Substitutions in a nanobody directed at a nucleotidyl transferase domain protein

Target, a polymerase nucleotidyl transferase domain-containing protein from Nitrososphaerota: MSRESSFDIYIEEGKRLSYLFRNLRKILQDVKYEINLLLPGSEVYLFGSTAKERYTALSDVDLLVVSDVNDSEKITMVKSTLKRKYIDYPFEFHIVDRSTYERWYKRFLSEDELVKI

Starting nanobody: QVQLQESGGGLVQAGGSLRLSCAASAASVRPNFMGWYRQAPGKERAAAAAANGDHKIMAADSVKGRFTISRDNAKNTVYLQMNSLKPEDTAVYYCAANVIGSRGSDYWGQGTQVTVSS

Structure prediction before any mutation:
Amino acid sequence: MSRESSFDIYIEEGKRLSYLFRNLRKILQDVKYEINLLLPGSEVYLFGSTAKERYTALSDVDLLVVSDVNDSEKITMVKSTLKRKYIDYPFEFHIVDRSTYERWYKRFLSEDELVKI
Amino acid sequence: QVQLQESGGGLVQAGGSLRLSCAASAASVRPNFMGWYRQAPGKERAAAAAANGDHKIMAADSVKGRFTISRDNAKNTVYLQMNSLKPEDTAVYYCAANVIGSRGSDYWGQGTQVTVSS
């Protein structure tokens, strides 16, 4: 088990991450709900290694938020809010508009690397 | 307004390597994405590899394991290391960048030719 600097002792880090992965779908529904309070009408995807269900203790859980927002200050504020609310989770939030999602994420990722929540 | 300058293209034998670089200039806003598309003769432009500002890497299946992308956010520069090149990798390689608030438009470089001879 790798050494992590967090409010949880690293002995407990392995237990916390195991709990996360067992409960991932339930937690992600809560995350989707919270995202839609901040950015109504957003679609949320899991992508990368977590979408392929290939996690390790050091893996991030990458969440793609597809929203109509085009204001960089709003995006920064939403990412900060979500990061604070989910500080104990290895979530990384990526917020893009529909056009960027279509031209970039959908073009570069295979179907097993992009799972809608 | 972002301007992109590619370098590193050229002619190489099959099995060889090339390294492309692309620098974004006049960027007061760090690009959300920087990456590479390619267009082979008679084909539509297709995704190759990209990195976002948090160093998240994406690559098309056709180049996975052979192409490695890296990004230097301090220099707004992206590098594409192309190994084990095949004749089918022959294309014009375009650097592209996406910036939040650009109304869904990407910025494009002029392209650099990569030719892989058999």

The site centres on a helical stretch of the target bearing Thr100, Arg103, Trp104, Tyr105 and Phe108, which meets the binder's framework and all three CDR loops. Structures and outcomes alike come from prediction, not experiment. Numbering is sequential along each chain, with no antibody scheme. Substitutions are always in the binder, and three-letter names denote target residues unless assigned to the binder.

(1) The first mutant changes glycine 35 to isoleucine, alanine 59 to glycine and glycine 104 to alanine. The first two positions graze Trp104 and Phe108 respectively, and the third hydrogen-bonds through its backbone to Ser99 and Arg103. With these substitutions, predicted binding appears greatly diminished. No reliable pose emerges; either glycine site may lack room for a side chain.

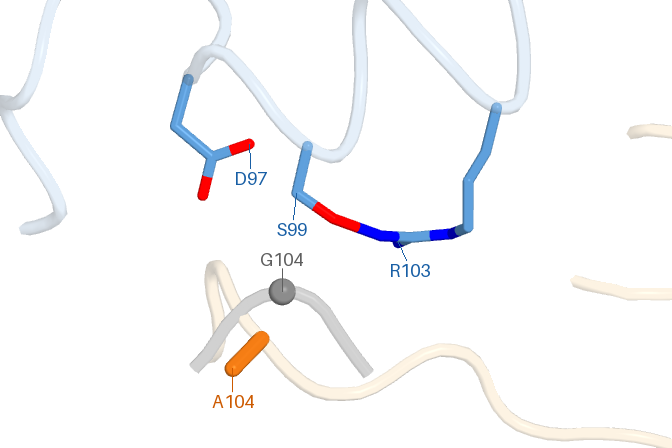
Glycine 104 to alanine, overlaid on the earlier pose near Ser99 and Arg103, with the old residue gray, the new orange and the target blue. Dashes in these pictures mark polar contacts in a single prediction; the description keeps to bonds found in a majority of the models.

(2) This mutant changes phenylalanine 33, which rests against Thr100, Trp104 and Tyr105, to tyrosine, and isoleucine 100, against Ser72, to valine. Predicted binding afterwards is about the same. The tyrosine keeps the packing and hydrogen-bonds to Tyr105, while the valine loses contact, so gains and losses may cancel. The starting design stays.

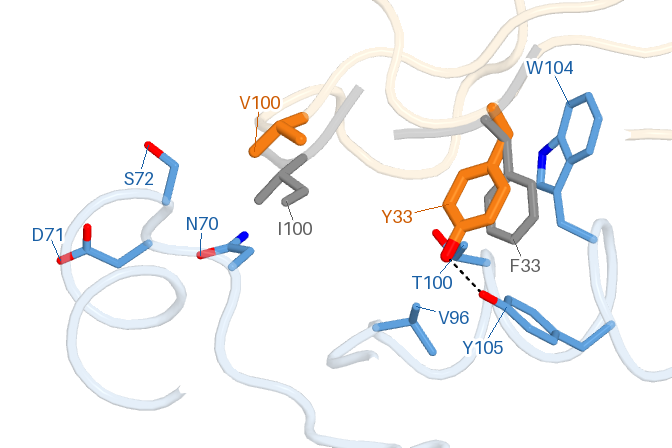
Phenylalanine 33 to tyrosine and isoleucine 100 to valine, with Ser72, Trp104 and Tyr105.

(3) The substitutions are glycine 35 to threonine, asparagine 52 to isoleucine and glycine 101 to tryptophan. The asparagine hydrogen-bonds to His94, and the glycines brush Trp104 and Asn70 respectively. This binder is predicted to underperform the running best by a wide margin. It has no dependable pose, and crowding at position 35 is again one possible cause.

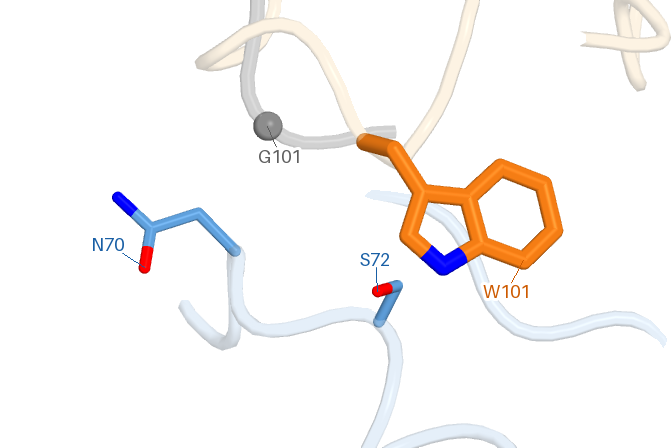
Glycine 101 to tryptophan, overlaid on the earlier pose near Asn70 and Ser72.

(4) Three CDR3 residues change: isoleucine 100 to threonine, glycine 104 to proline and aspartate 106 to arginine. Between them they contact Ser72, Ser99, Arg103 and Trp104, the aspartate forming a salt bridge with Arg103. Per the model, the substitutions severely impair recognition of the target. The pose is unresolved; proline may distort the loop, and arginine may repel Arg103.

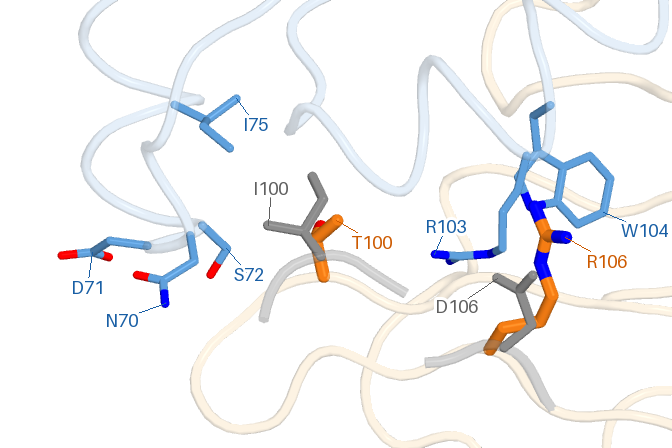
Aspartate 106 to arginine and isoleucine 100 to threonine, overlaid on the earlier pose near Ser72, Arg103 and Trp104.

(5) This mutant changes isoleucine 57, which has no lasting contact, to valine, and asparagine 98, which hydrogen-bonds to Thr100 and lies against Trp104, to aspartate. Judged against the running best, its predicted hold is firmer. The aspartate keeps both contacts and adds a salt bridge to Arg103, the likeliest source of the gain. Both substitutions are carried forward.

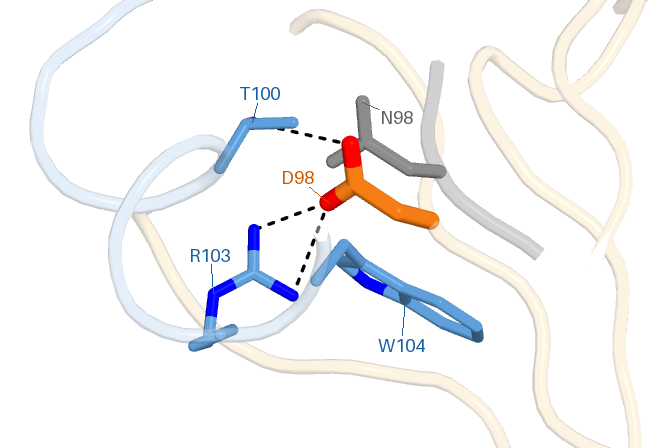
Asparagine 98 to aspartate, with Thr100, Arg103 and Trp104.

(6) The substitutions are asparagine 52 to aspartate, methionine 58 to leucine and aspartate 98 to serine. Position 52 hydrogen-bonds to His94 and Tyr105, 58 packs against Tyr105, Phe108 and Leu109, and 98 engages Thr100, Arg103 and Trp104. Computed binding comes out weaker than for the running best. Leucine preserves the packing, so the hydrogen bonds and salt bridge lost at 52 and 98 are the likelier cause.

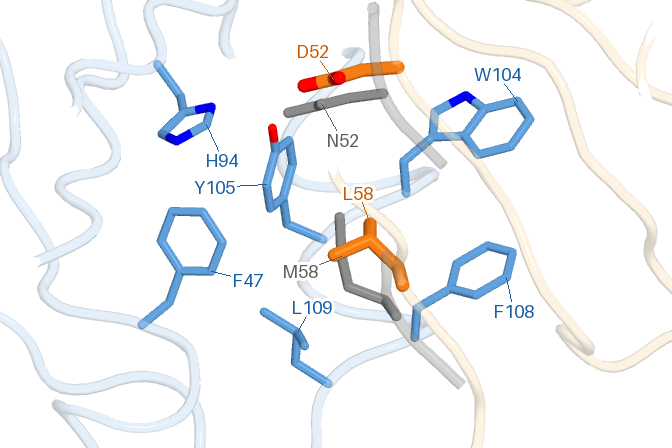
Methionine 58 to leucine and asparagine 52 to aspartate, with His94, Tyr105, Phe108 and Leu109.

(7) This mutant changes aspartate 54 to glutamate, methionine 58 to leucine and aspartate 106 to valine. The aspartates pair with Lys79 and Arg103 respectively, and the methionine meets Tyr105, Phe108 and Leu109. In their presence, modelled binding appears enhanced. Glutamate retains its salt bridge, leucine also reaches Trp104, and valine simply leans on Arg103. The binder's Asp98 gains a hydrogen bond to Trp104, while its Asn52 loses both hydrogen bonds. Better nonpolar packing may outweigh the polar losses. All three substitutions are carried forward.

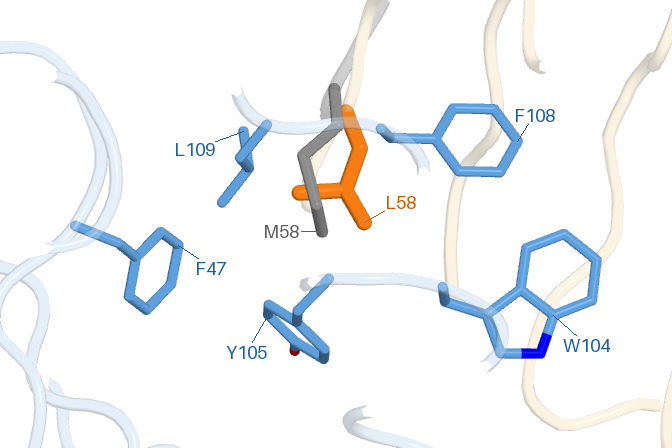
Methionine 58 to leucine, with Trp104, Tyr105, Phe108 and Leu109.

(8) The substitutions are phenylalanine 33 to isoleucine and leucine 58 to valine. Both original residues press against Trp104 and Tyr105. Predicted binding is then much weaker. No credible pose is found, perhaps because the smaller, beta-branched side chains cannot cover this aromatic surface.

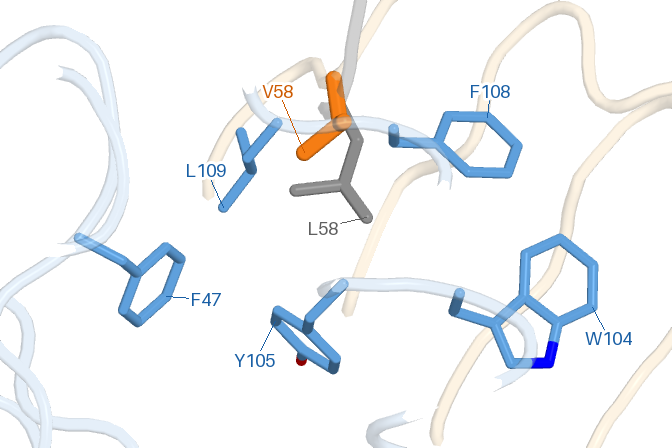
Leucine 58 to valine, with Trp104, Tyr105, Phe108 and Leu109.

(9) This mutant changes asparagine 52, now just grazing Tyr105, to serine, and valine 106, against Arg103, back to aspartate. It is predicted to underperform the running best. Serine makes no lasting contact, while aspartate regains its bonds to Arg103 and Trp104. The binder's Asp98 trades its Trp104 hydrogen bond for a salt bridge to Arg103. These contacts do not readily explain the decline, although burying charges can be costly.

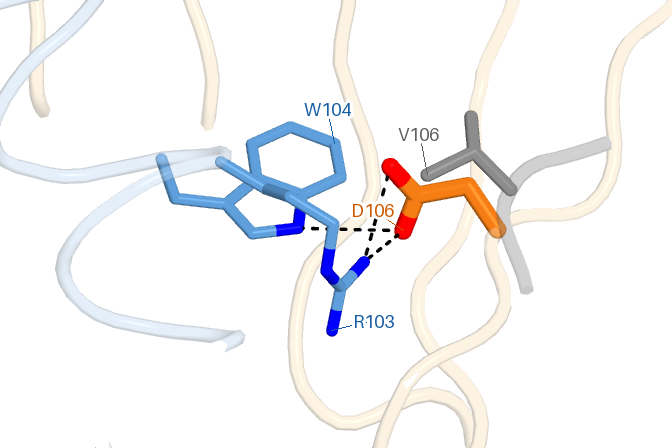
Valine 106 to aspartate, with Arg103 and Trp104.

(10) The substitutions are alanine 50 to isoleucine, glycine 104 to glutamine and valine 106 to glutamate. The alanine sits against Trp104 and Phe108, and the other two contact Arg103. Per the model, the changes probably impair recognition. The pose shifts: isoleucine meets Tyr105 instead, glutamine hydrogen-bonds to Arg103, and glutamate pairs with Arg107. Extra bulk at 50 may push the binder out of register.

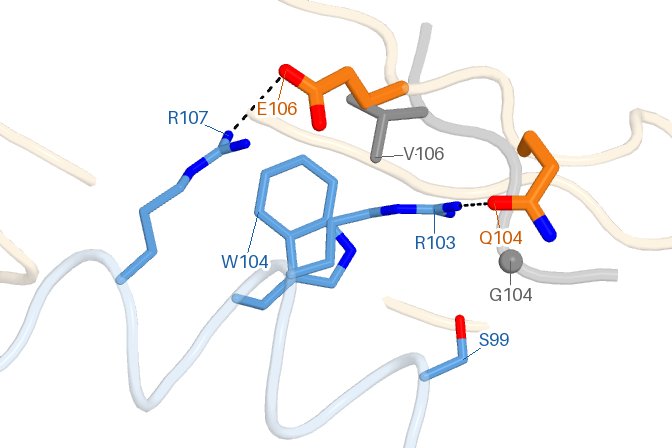
Valine 106 to glutamate and glycine 104 to glutamine, with Arg103, Trp104 and Arg107.

(11) This mutant changes alanine 96, at the edge of Trp104, to methionine, and valine 106, against Arg103, to glutamate. Its predicted hold is neither firmer nor looser, and the running best stays. Methionine packs against Trp104, and glutamate bridges Arg103 and Arg107, with no net benefit. Glutamate's tolerance here suggests that position 50 or 104 drove the previous decline.

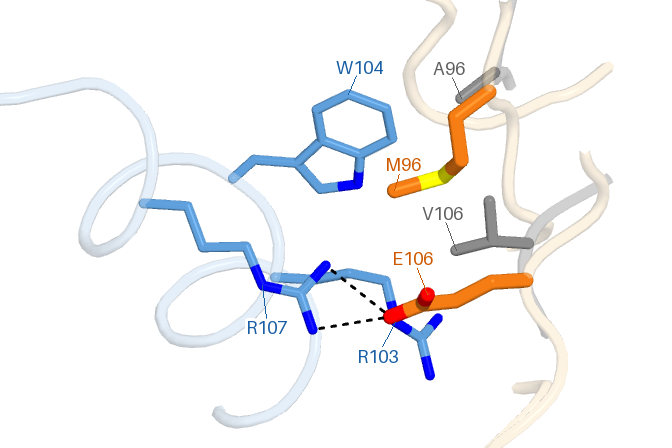
Valine 106 to glutamate and alanine 96 to methionine, with Arg103, Trp104 and Arg107.

(12) The substitutions are glycine 35 to alanine, beside Trp104, and valine 106 to glutamine, beside Arg103. Computed binding comes out far weaker than for the running best, with no trustworthy pose. Position 106 accommodates the similarly sized glutamate, so suspicion falls on 35, where even a methyl group may obstruct Trp104.

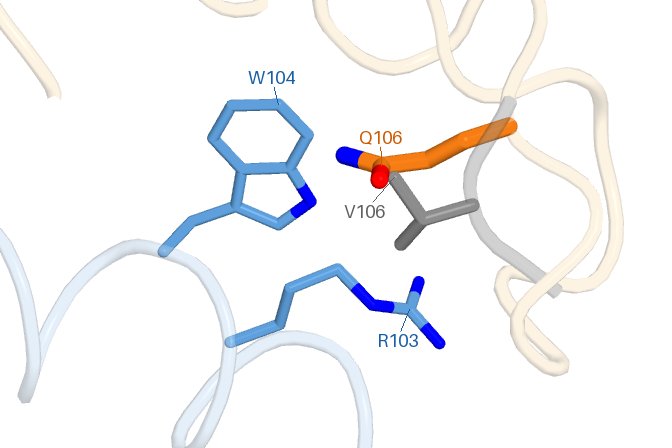
Valine 106 to glutamine, with Arg103 and Trp104.

(13) This mutant changes glycine 53 to proline, glycine 101 to phenylalanine and serine 105 to isoleucine. Neither glycine has a lasting contact, and the serine only brushes Arg103. With these substitutions, predicted binding appears enhanced. The phenylalanine lies across Asn70, Asp71, Ser72 and Ile75, while the other two make no stable contact. This added patch plausibly explains the gain, though proline may also stiffen CDR2. All three are carried forward.

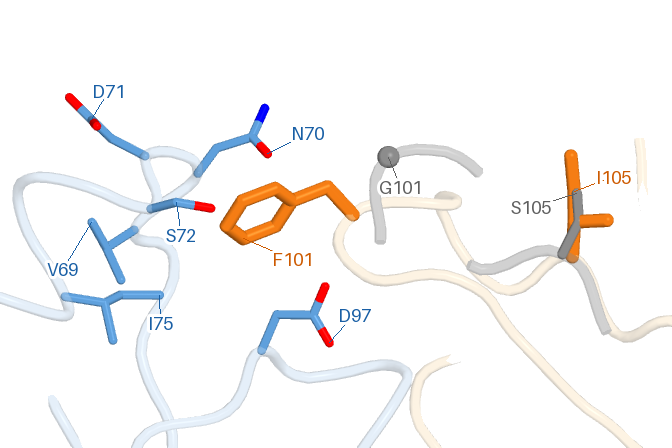
Glycine 101 to phenylalanine and serine 105 to isoleucine, with the old binder overlaid on the new pose near Asn70, Ser72 and Ile75.

(14) The substitutions are alanine 50 to methionine, leucine 58 to arginine and phenylalanine 101 to tyrosine. The first two positions contact Trp104 and Phe108, and the third covers the patch around Ser72. Modelled binding afterwards is much weaker. The pose is undetermined; bulk at 50 and charge at 58 probably both suit the aromatic surface poorly.

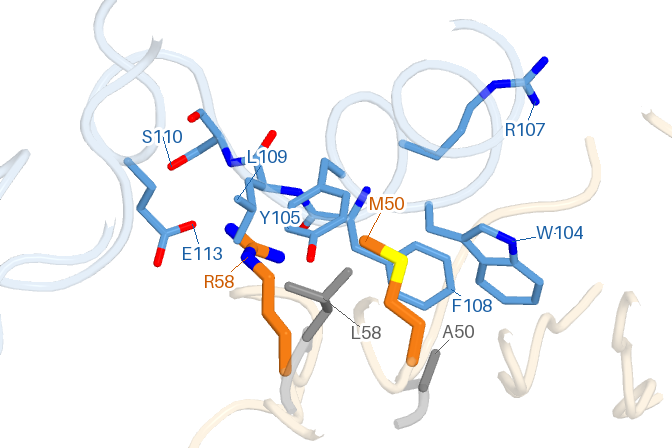
Leucine 58 to arginine and alanine 50 to methionine, overlaid on the earlier pose near Trp104, Tyr105 and Phe108.

(15) This mutant changes asparagine 52, which skims Tyr105, to serine, and serine 102, clear of the target, to glycine. It is predicted to match the running best, which stays. Neither new residue holds a contact. Serine 52 thus seems tolerated, pointing to aspartate 106 as the liability in mutant 9.

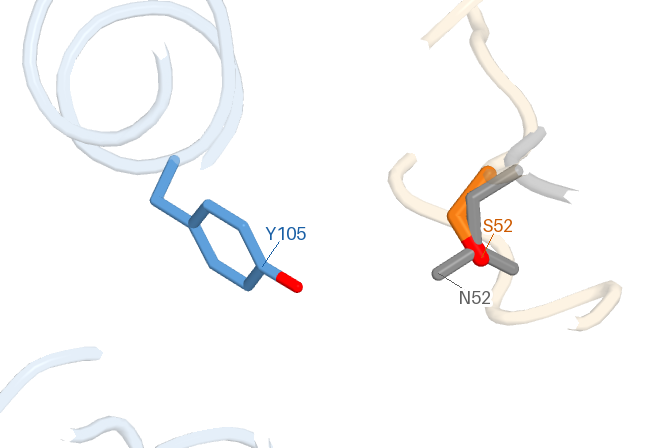
Asparagine 52 to serine, with Tyr105.

(16) The substitutions are lysine 56 to proline, aspartate 98 to asparagine and phenylalanine 101 to isoleucine. The lysine pairs with Asp62 and touches Phe47 and His94, the aspartate hydrogen-bonds to Trp104, and the phenylalanine covers the Ser72 patch. Per the model, recognition is severely impaired. No convincing pose remains, possibly because three separate anchors are altered at once.

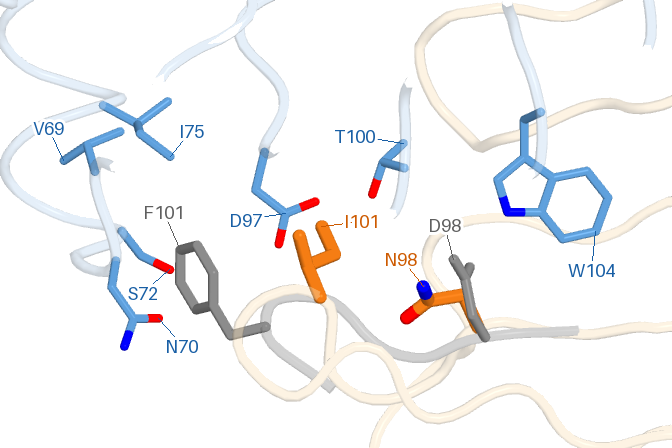
Phenylalanine 101 to isoleucine and aspartate 98 to asparagine, overlaid on the earlier pose near Ser72, Ile75 and Trp104.

(17) This mutant changes asparagine 32, which grazes Thr100, to isoleucine, and alanine 50, against Trp104 and Phe108, to valine. Judged against the running best, its predicted hold is far looser. No reliable pose forms, consistent with limited room at 50, though position 32 may contribute.

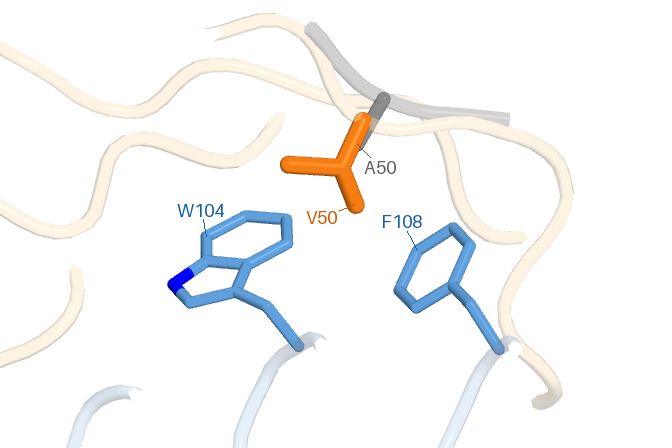
Alanine 50 to valine, overlaid on the earlier pose near Trp104 and Phe108.

The best design overall is mutant 13, which includes the substitutions of mutants 5 and 7. Its interface is modelled with confidence, and it is predicted to bind far better than the starting nanobody.

Final sequence: QVQLQESGGGLVQAGGSLRLSCAASAASVRPNFMGWYRQAPGKERAAAAAANPEHKVLAADSVKGRFTISRDNAKNTVYLQMNSLKPEDTAVYYCAADVIFSRGIVYWGQGTQVTVSS

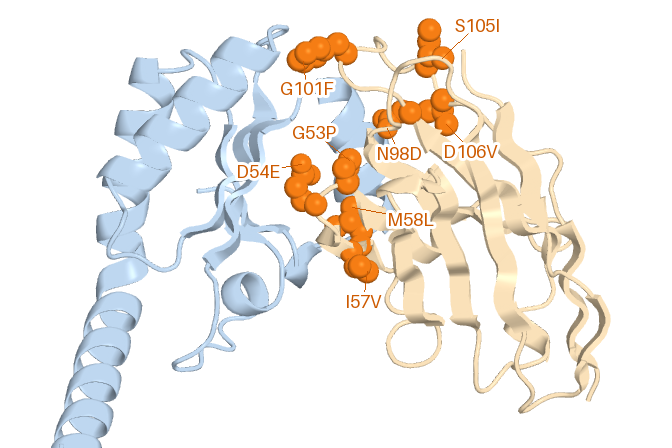
The final complex, with the target pale blue, the binder pale orange and side chains that differ from the start as orange spheres.

The predictions favor a close, largely nonpolar fit around the target's Trp104, Tyr105 and Phe108. On the binder, this means an aromatic ring at 33, Tyr37 and Ala47 in the framework, leucine at 58, and small residues at 35 (glycine) and 50 (alanine). Phenylalanine at 101 extends the interface towards the target's Ser72 and Ile75. The favored polar anchors are aspartate at 98, beside Trp104, and lysines at 56 and 64, paired with Asp62 and Glu113. At 106, valine against Arg103 suffices, and adding salt bridges there brings no predicted gain.

The predictions disfavor enlarging binder positions 35 or 50, replacing glycine 104, shrinking the side chains at 33 and 58, and placing arginine at 58 or 106. Every mutant combines substitutions, so these preferences for individual positions remain inferences.